# Tuning an antibody against a Brevundimonas DUF5076 protein

The target was a DUF5076 domain-containing protein from Brevundimonas: MTVESKALPIPPELLESGRTDDVSELIRIWWGGDRPQMILRPVLNDERMVGSVLAEAAWHFSRAYAERRGLNQEEVLDTIRQSWTDAHDRSAGIRAAAAAGDKVEASGETQ

The starting design was an antibody Fv: VH: QVQLVQSGAEVKKPGASVKVSCETSGYFNEHDLISWVRQAPGHGLEWMGWINPDSGLTNYAQKLQGRVTMTTDTSTSTAYMELRSLRSDDTAVYYCARFDVFRNRHDYWGQGTLVTVSS VL: DIQMTQSPSSVSASVGDRVTITCRASQGISKELAWFQHKPGKAPKLLIYAASTLQSGVPSRFSGSGSGTDFTLTISSLQPEDFATYYCQQSKNLTTTFGQGTRLEIK

Backbone model:
Amino acid sequence: MTVESKALPIPPELLESGRTDDVSELIRIWWGGDRPQMILRPVLNDERMVGSVLAEAAWHFSRAYAERRGLNQEEVLDTIRQSWTDAHDRSAGIRAAAAAGDKVEASGETQ
Amino acid sequence: QVQLVQSGAEVKKPGASVKVSCETSGYFNEHDLISWVRQAPGHGLEWMGWINPDSGLTNYAQKLQGRVTMTTDTSTSTAYMELRSLRSDDTAVYYCARFDVFRNRHDYWGQGTLVTVSS
Amino acid sequence: DIQMTQSPSSVSASVGDRVTITCRASQGISKELAWFQHKPGKAPKLLIYAASTLQSGVPSRFSGSGSGTDFTLTISSLQPEDFATYYCQQSKNLTTTFGQGTRLEIK
Repeated sequence: MTVESKALPIPPELLESGRTDDVSELIRIWWGGDRPQMILRPVLNDERMVGSVLAEAAWHFSRAYAERRGLNQEEVLDTIRQSWTDAHDRSAGIRAAAAAGDKVEASGETQ
Repeated sequence: QVQLVQSGAEVKKPGASVKVSCETSGYFNEHDLISWVRQAPGHGLEWMGWINPDSGLTNYAQKLQGRVTMTTDTSTSTAYMELRSLRSDDTAVYYCARFDVFRNRHDYWGQGTLVTVSS
Repeated sequence: DIQMTQSPSSVSASVGDRVTITCRASQGISKELAWFQHKPGKAPKLLIYAASTLQSGVPSRFSGSGSGTDFTLTISSLQPEDFATYYCQQSKNLTTTFGQGTRLEIK
């Protein structure tokens, strides 16, 4: 069994539409080595569109996890949102943490 | 597989410096940090600081500010921690560890390097 | 700096016992708390991160809970390999602090 044989199938709706020449895989995410690894194509028009796609993915995950675990979907989605915010706050804080350790006067700015 | 392999044990005299290496292999991304953590005999774990190998940014524990320098050599995928003006209470096992910023965890650790400071 | 205080400093317990170790942060750290197991001559081993998320490969008898300033690590049924020293660790603001450790010994 190869890793590729574990890939998710193309959504049936795209195959049935007959418009395969205007279909684009936006992101491929795998969980391996206890981490996500991903490749993406930045082909959407702008960052607002990217944000809306990611938000919809979060919604689908929240439904799937709520159904599988017998949980309230809104609470699952809130957990996903909070985890997102916490992770980005950490990432944005790297420069601030380094500046605070080295500088006397110049303030650390938010990212 | 992610691995961190550290240099061998060292014996130093007070006032000297030590430079411990940490060679990394496997997948690292631009957000990953290398932390240095030590444990003196009979004591708990003490964080010394981190370096982002991609950017070169560092953050040192306040107690060690001015005595420690962390660097990387991207051509050899190796991080270094240098501790200067050694004292007997710097005798410890020194660890490097990968810090996964997005999951907020130290998930892979080197095997440790014993540094003994004695007269 | 955020200080982490563990209690108790040591615990004597028997195989099969339920053990609870607590950790208190000097200020709020949300869920930004990890637990480590450390045995002599070995590197520390990550057990729990984000207060309650079990690291891959760690047995399900380990669990974590808490938010804000008060956190717990629970081992539901001790095994012989669980006798070790346990540390909590916070990395809020990317400045890491460990608790002083809790030594878990065989009774």

The site had two parts. One centered on the target's loop residue D34 and strand residues R35, P36 and Q37. The other was helical, with charged D86 and R90 leading into a more hydrophobic patch of I94, A97 and A98. Numbering here runs sequentially along each chain, without an antibody numbering scheme.

Nothing was measured in a lab: the structures came from a prediction model, and its interface score decided each outcome. Every step was compared with the reference, the best design up to then, which stayed in place unless a change beat it.

## CDR-H3 and CDR-H1 around the target's D34 and R35

Heavy-chain D100Y ranked far lower than the starting design. The aspartate had rested against the target's R35 and formed a salt bridge with it. With tyrosine, the model could not place the antibody confidently. Lost charge pairing and added bulk were both plausible causes.

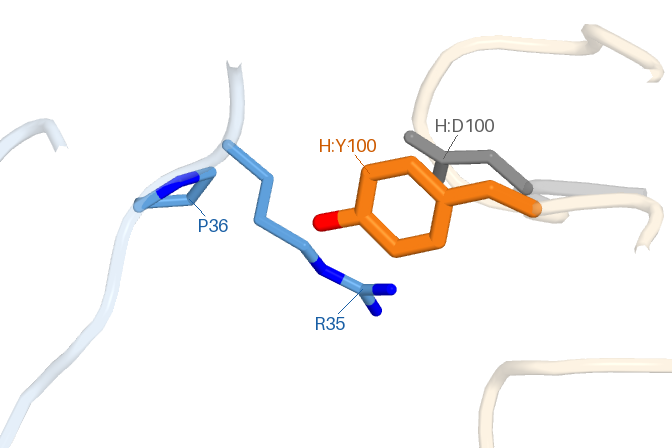
Heavy-chain D100Y near the target's R35 and P36, with the old side chain gray, the new one orange and target residues blue. These views use one predicted model apiece and draw its polar contacts as dashes; some don't hold up in repeat predictions, and the text doesn't count them.

Heavy-chain R103P was predicted to diminish binding sharply. The arginine had lain against the target's P36, uncomfortably near the like-charged R35. Proline removed that charge but left no reliable model of the complex, perhaps because it gave up the packing and constrained the CDR-H3 backbone.

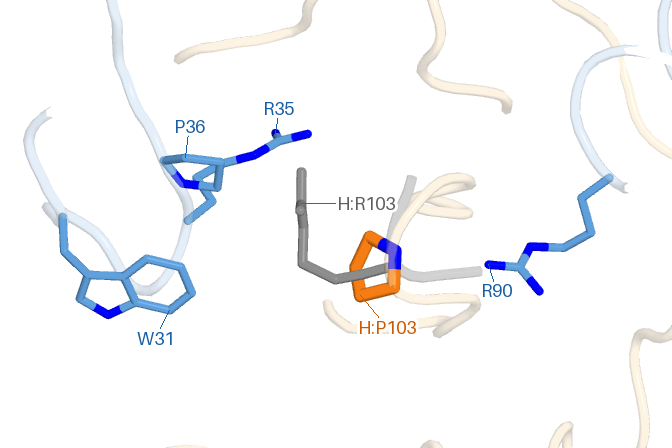
Heavy-chain R103P with the target's W31, R35, P36 and R90.

With heavy-chain R105E, predicted binding was reduced. The arginine had held the target's D34 through a salt bridge and a hydrogen bond to its backbone. Glutamate could supply neither and made no stable contact. Heavy-chain R103 also lost its packing on P36, and light-chain S56 its packing on D34.

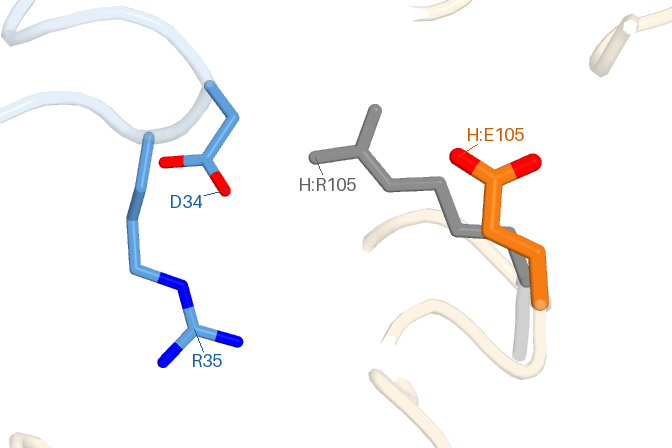
Heavy-chain R105E beside the target's D34 and R35.

Heavy-chain N29Q left predicted binding essentially unchanged. Both amides only grazed the target's R35 from CDR-H1, so the extra length apparently offered nothing.

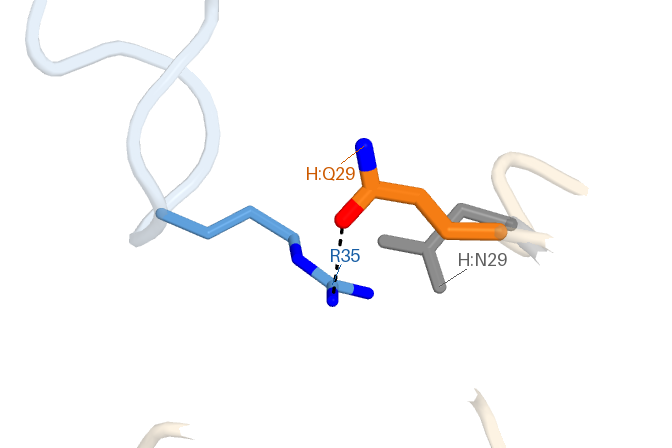
Heavy-chain N29Q near the target's R35, with the old binder laid onto the new pose.

## The helical face around the target's R90 and I94

Light-chain L94G was superior by the score and became the reference. In CDR-L3, leucine had packed against the target's I94 and A97, whereas glycine merely brushed those two and G93. Light-chain S56 also lost its packing on D34. Less contact did not explain a gain, though glycine may have relieved crowding or let the loop settle differently.

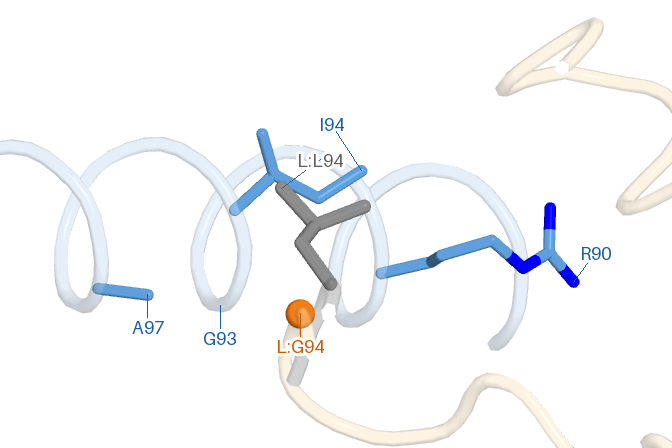
Light-chain L94G with the target's R90, G93, I94 and A97.

Heavy-chain F99M ranked about level with the new reference. The CDR-H3 phenylalanine had only skimmed the target's R90 and I94, and methionine kept no consistent contact. The ring seemed to contribute little directly.

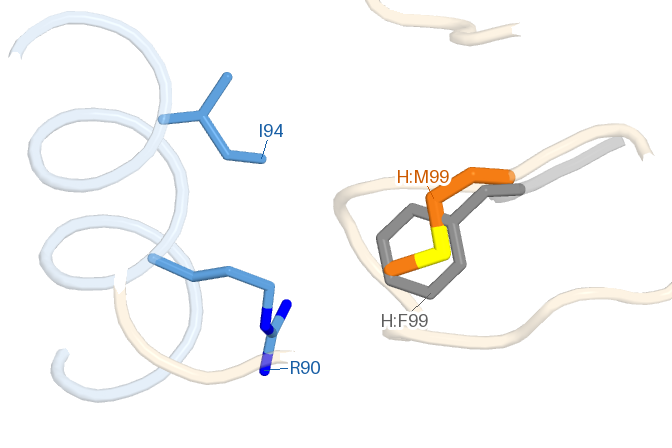
Heavy-chain F99M near the target's R90 and I94.

Heavy-chain N104F was far inferior by the score. In CDR-H3, asparagine had packed on the target's R90. Phenylalanine reached D86 and A87 as well, and heavy-chain F99 gained packing on R90. The wider contact did not pay, possibly because a large nonpolar ring was a poor neighbor for the charged D86 and R90.

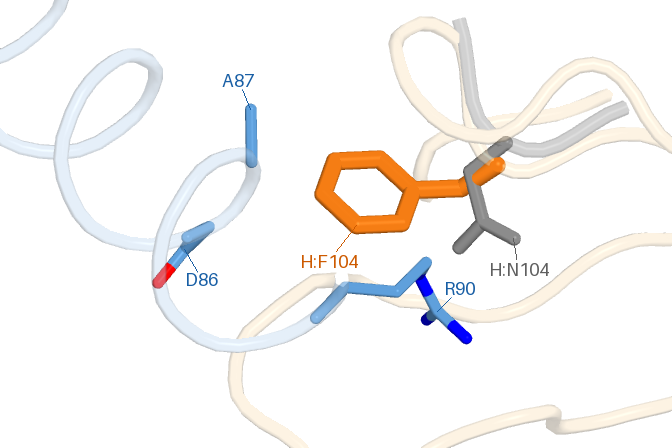
Heavy-chain N104F with the target's D86, A87 and R90.

Predicted binding fell steeply with heavy-chain L33E. Leucine and glutamate both packed on the target's I94 from CDR-H1, but glutamate brought a charge to a hydrophobic surface. Light-chain E32 gained packing on the like-charged D86, and heavy-chain D100 lost its salt bridge with R35. The cost may therefore have been both local and more widespread.

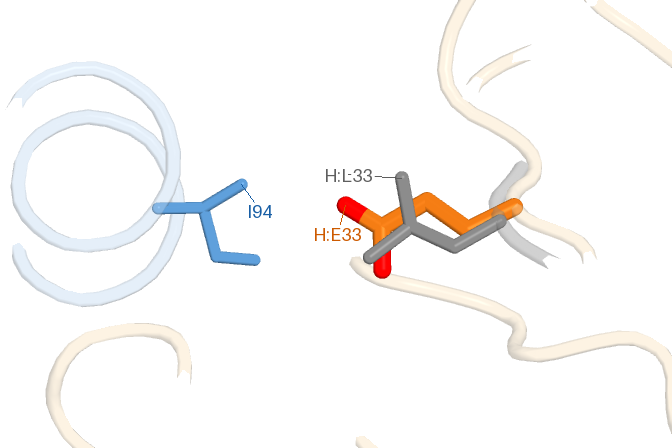
Heavy-chain L33E beside the target's I94.

Heavy-chain T58V made no real difference to the ranking. Threonine had lightly touched the target's A97 and A98 from CDR-H2, and the similarly sized valine grazed only A98. The hydroxyl appeared dispensable at this edge.

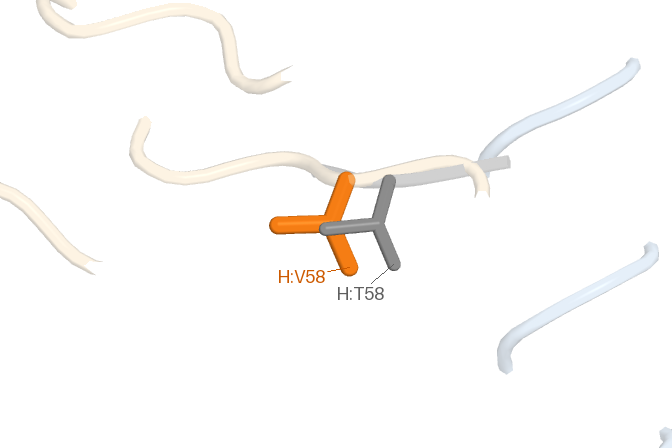
Heavy-chain T58V, with no target residue close enough to be drawn.

Heavy-chain V101F ranked lower. Valine had packed on the target's S91 and I94, with a backbone hydrogen bond to R90. Phenylalanine kept all of these and added packing on R90, while light-chain E32 came against D86. However, heavy-chain L33 lost its contact with I94, suggesting that the ring crowded a space better suited to valine.

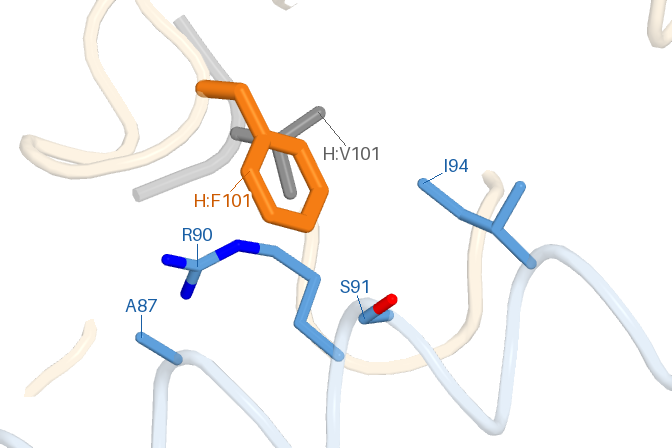
Heavy-chain V101F with the target's A87, R90, S91 and I94.

## CDR-H2

Predicted binding held steady with heavy-chain D54E. Neither acid made a lasting contact with the target, consistent with a position indifferent to a little extra length.

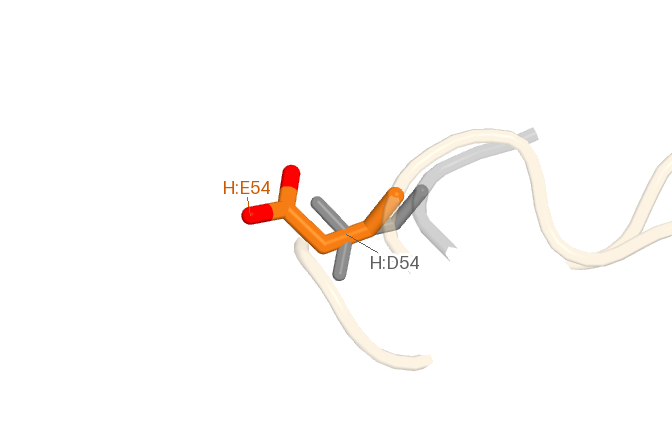
Heavy-chain D54E, with no target residue near enough to be shown.

Heavy-chain N52L was predicted to boost binding and joined light-chain L94G in the reference. Neither asparagine nor leucine touched the target consistently, so contacts left the gain unexplained. Leucine may have supported the loop near heavy-chain W50 and L57, which did meet the helical face, but that was only a guess.

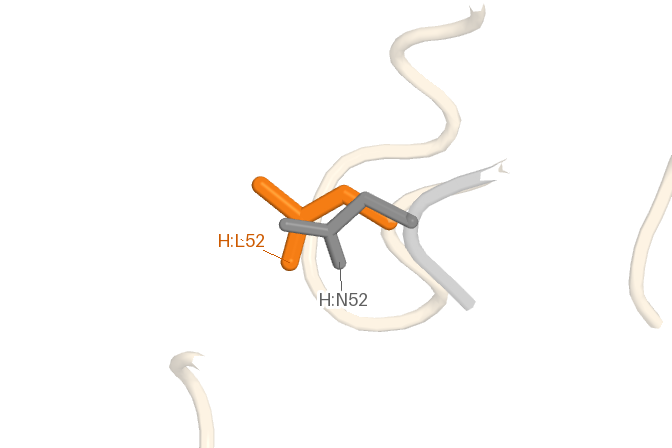
Heavy-chain N52L, with no target residue within drawing range.

## Polar contacts with the target's D34, Q37 and D86

Heavy-chain R105G ranked far below this reference. Glycine gave up both of arginine's interactions with the target's D34. Heavy-chain R103 picked up a hydrogen bond to the D34 backbone, and light-chain S56 also hydrogen-bonded to D34, but these evidently could not stand in for the arginine.

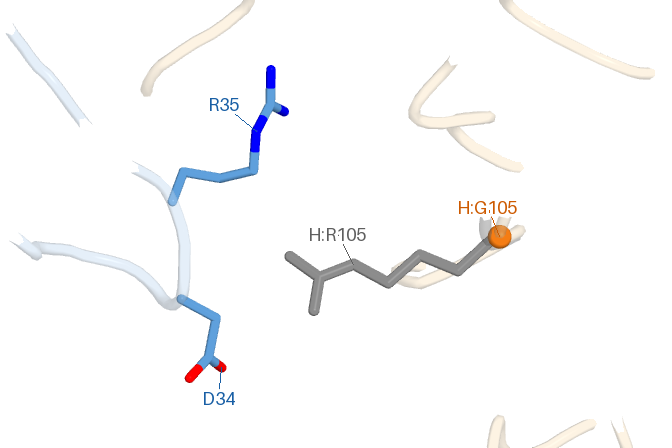
Heavy-chain R105G near the target's D34 and R35.

Light-chain S30G scored much like the reference. The CDR-L1 serine had hydrogen-bonded to the target's D86, and glycine made no regular contact. That bond seemed to be worth little, as is common where water can take a partner's place.

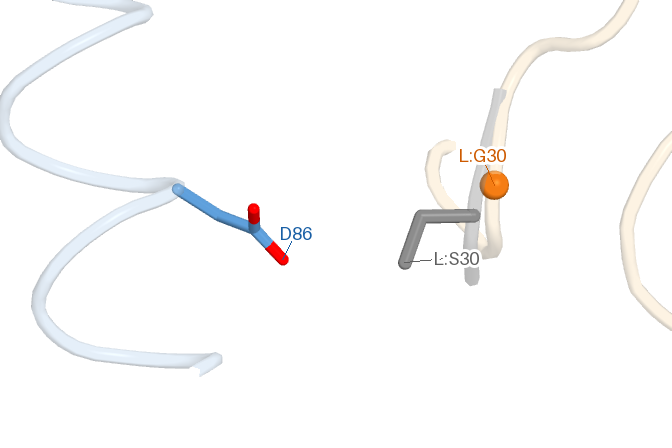
Light-chain S30G beside the target's D86.

After heavy-chain Y27F, predicted binding was about the same. Tyrosine had rested on the target's Q37 from CDR-H1, while phenylalanine just brushed R35. Neither the hydroxyl nor the Q37 contact appeared necessary.

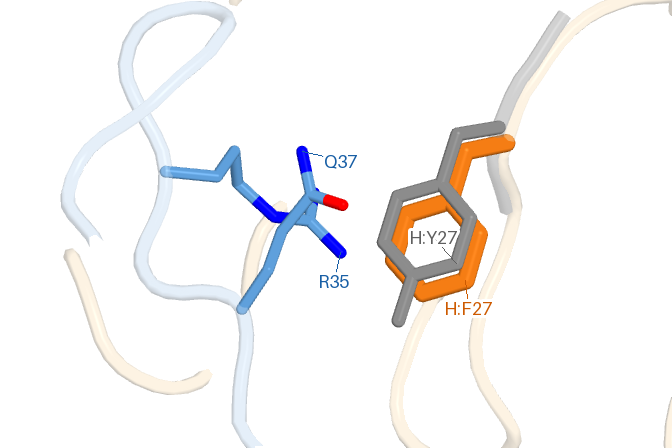
Heavy-chain Y27F with the target's R35 and Q37.

Heavy-chain R105P was inferior by the score. Proline also gave up the hold on the target's D34. Heavy-chain Y27 and F99 gained packing on R35 and R90, respectively, but heavy-chain F102 and N104 lost theirs on A87 and R90, and light-chain Q55 lost its hydrogen bond to D34. Since glutamate, glycine and proline all ranked lower, the missing arginine–D34 pairing was the likeliest shared cause.

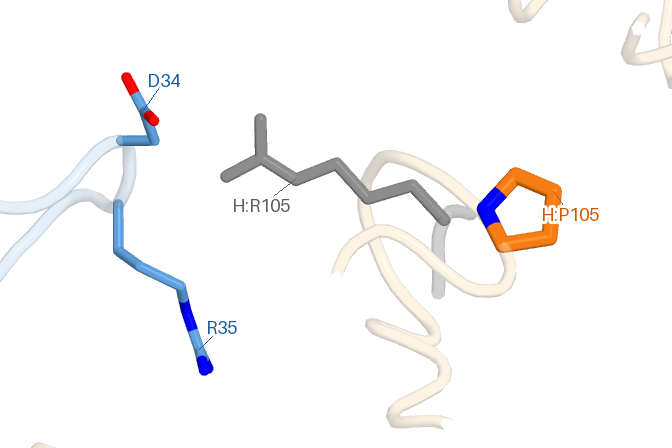
Heavy-chain R105P with the target's D34 and R35.

Heavy-chain Y27D left the ranking roughly where it was. In place of tyrosine's packing on the target's Q37, aspartate hydrogen-bonded to Q37 and made a salt bridge and a backbone hydrogen bond with R35. These attractive contacts brought no net gain, perhaps because heavy-chain D32 and D100 already paired with R35.

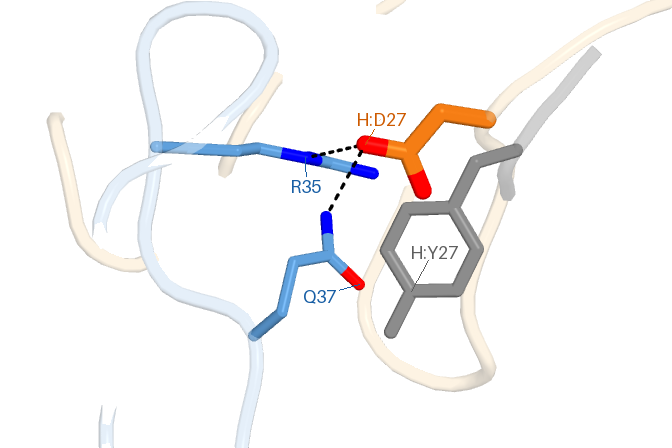
Heavy-chain Y27D beside the target's R35 and Q37.

## What the target wants from a binder

The best design carried light-chain L94G and heavy-chain N52L. It ranked far above the start and had a confidently predicted interface: VH: QVQLVQSGAEVKKPGASVKVSCETSGYFNEHDLISWVRQAPGHGLEWMGWILPDSGLTNYAQKLQGRVTMTTDTSTSTAYMELRSLRSDDTAVYYCARFDVFRNRHDYWGQGTLVTVSS VL: DIQMTQSPSSVSASVGDRVTITCRASQGISKELAWFQHKPGKAPKLLIYAASTLQSGVPSRFSGSGSGTDFTLTISSLQPEDFATYYCQQSKNGTTTFGQGTRLEIK

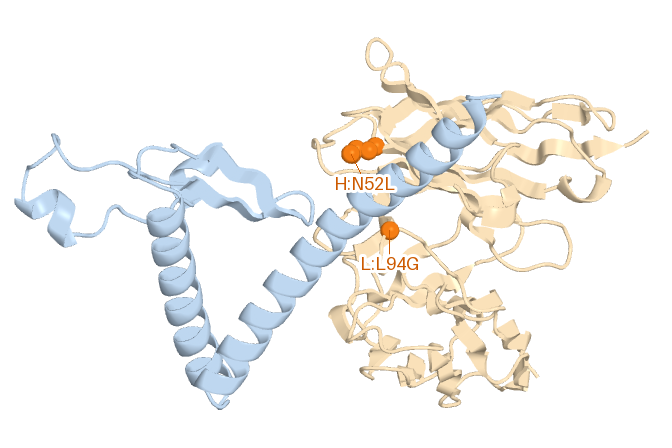
The whole final complex, with the target pale blue, the binder pale orange and side chains that differ from the start as orange spheres.

The predictions favor complementary charges in CDR-H3: aspartate at heavy-chain 100 for the target's R35, and arginine at heavy-chain 105 for its D34. They also favor arginine over proline at heavy-chain 103, against P36. The salt bridges from heavy-chain D32 to R35 and light-chain E32 to R90 remained in the final model, though neither position was varied.

On the helical face, the predictions favor modest aliphatic side chains against the target's I94, namely heavy-chain L33 and V101, and the small, polar heavy-chain N104 against R90. Glycine at light-chain 94 and leucine at heavy-chain 52 are preferred, for reasons the contacts did not reveal. Heavy-chain 27, 29, 54, 58 and 99 and light-chain 30 tolerated the changes tried.

The predictions argue against aromatic rings at heavy-chain 100, 101 and 104, an acid at heavy-chain 33, and giving up the arginine that holds D34. Against this target, extra contacts alone were a poor guide to a higher-ranking design.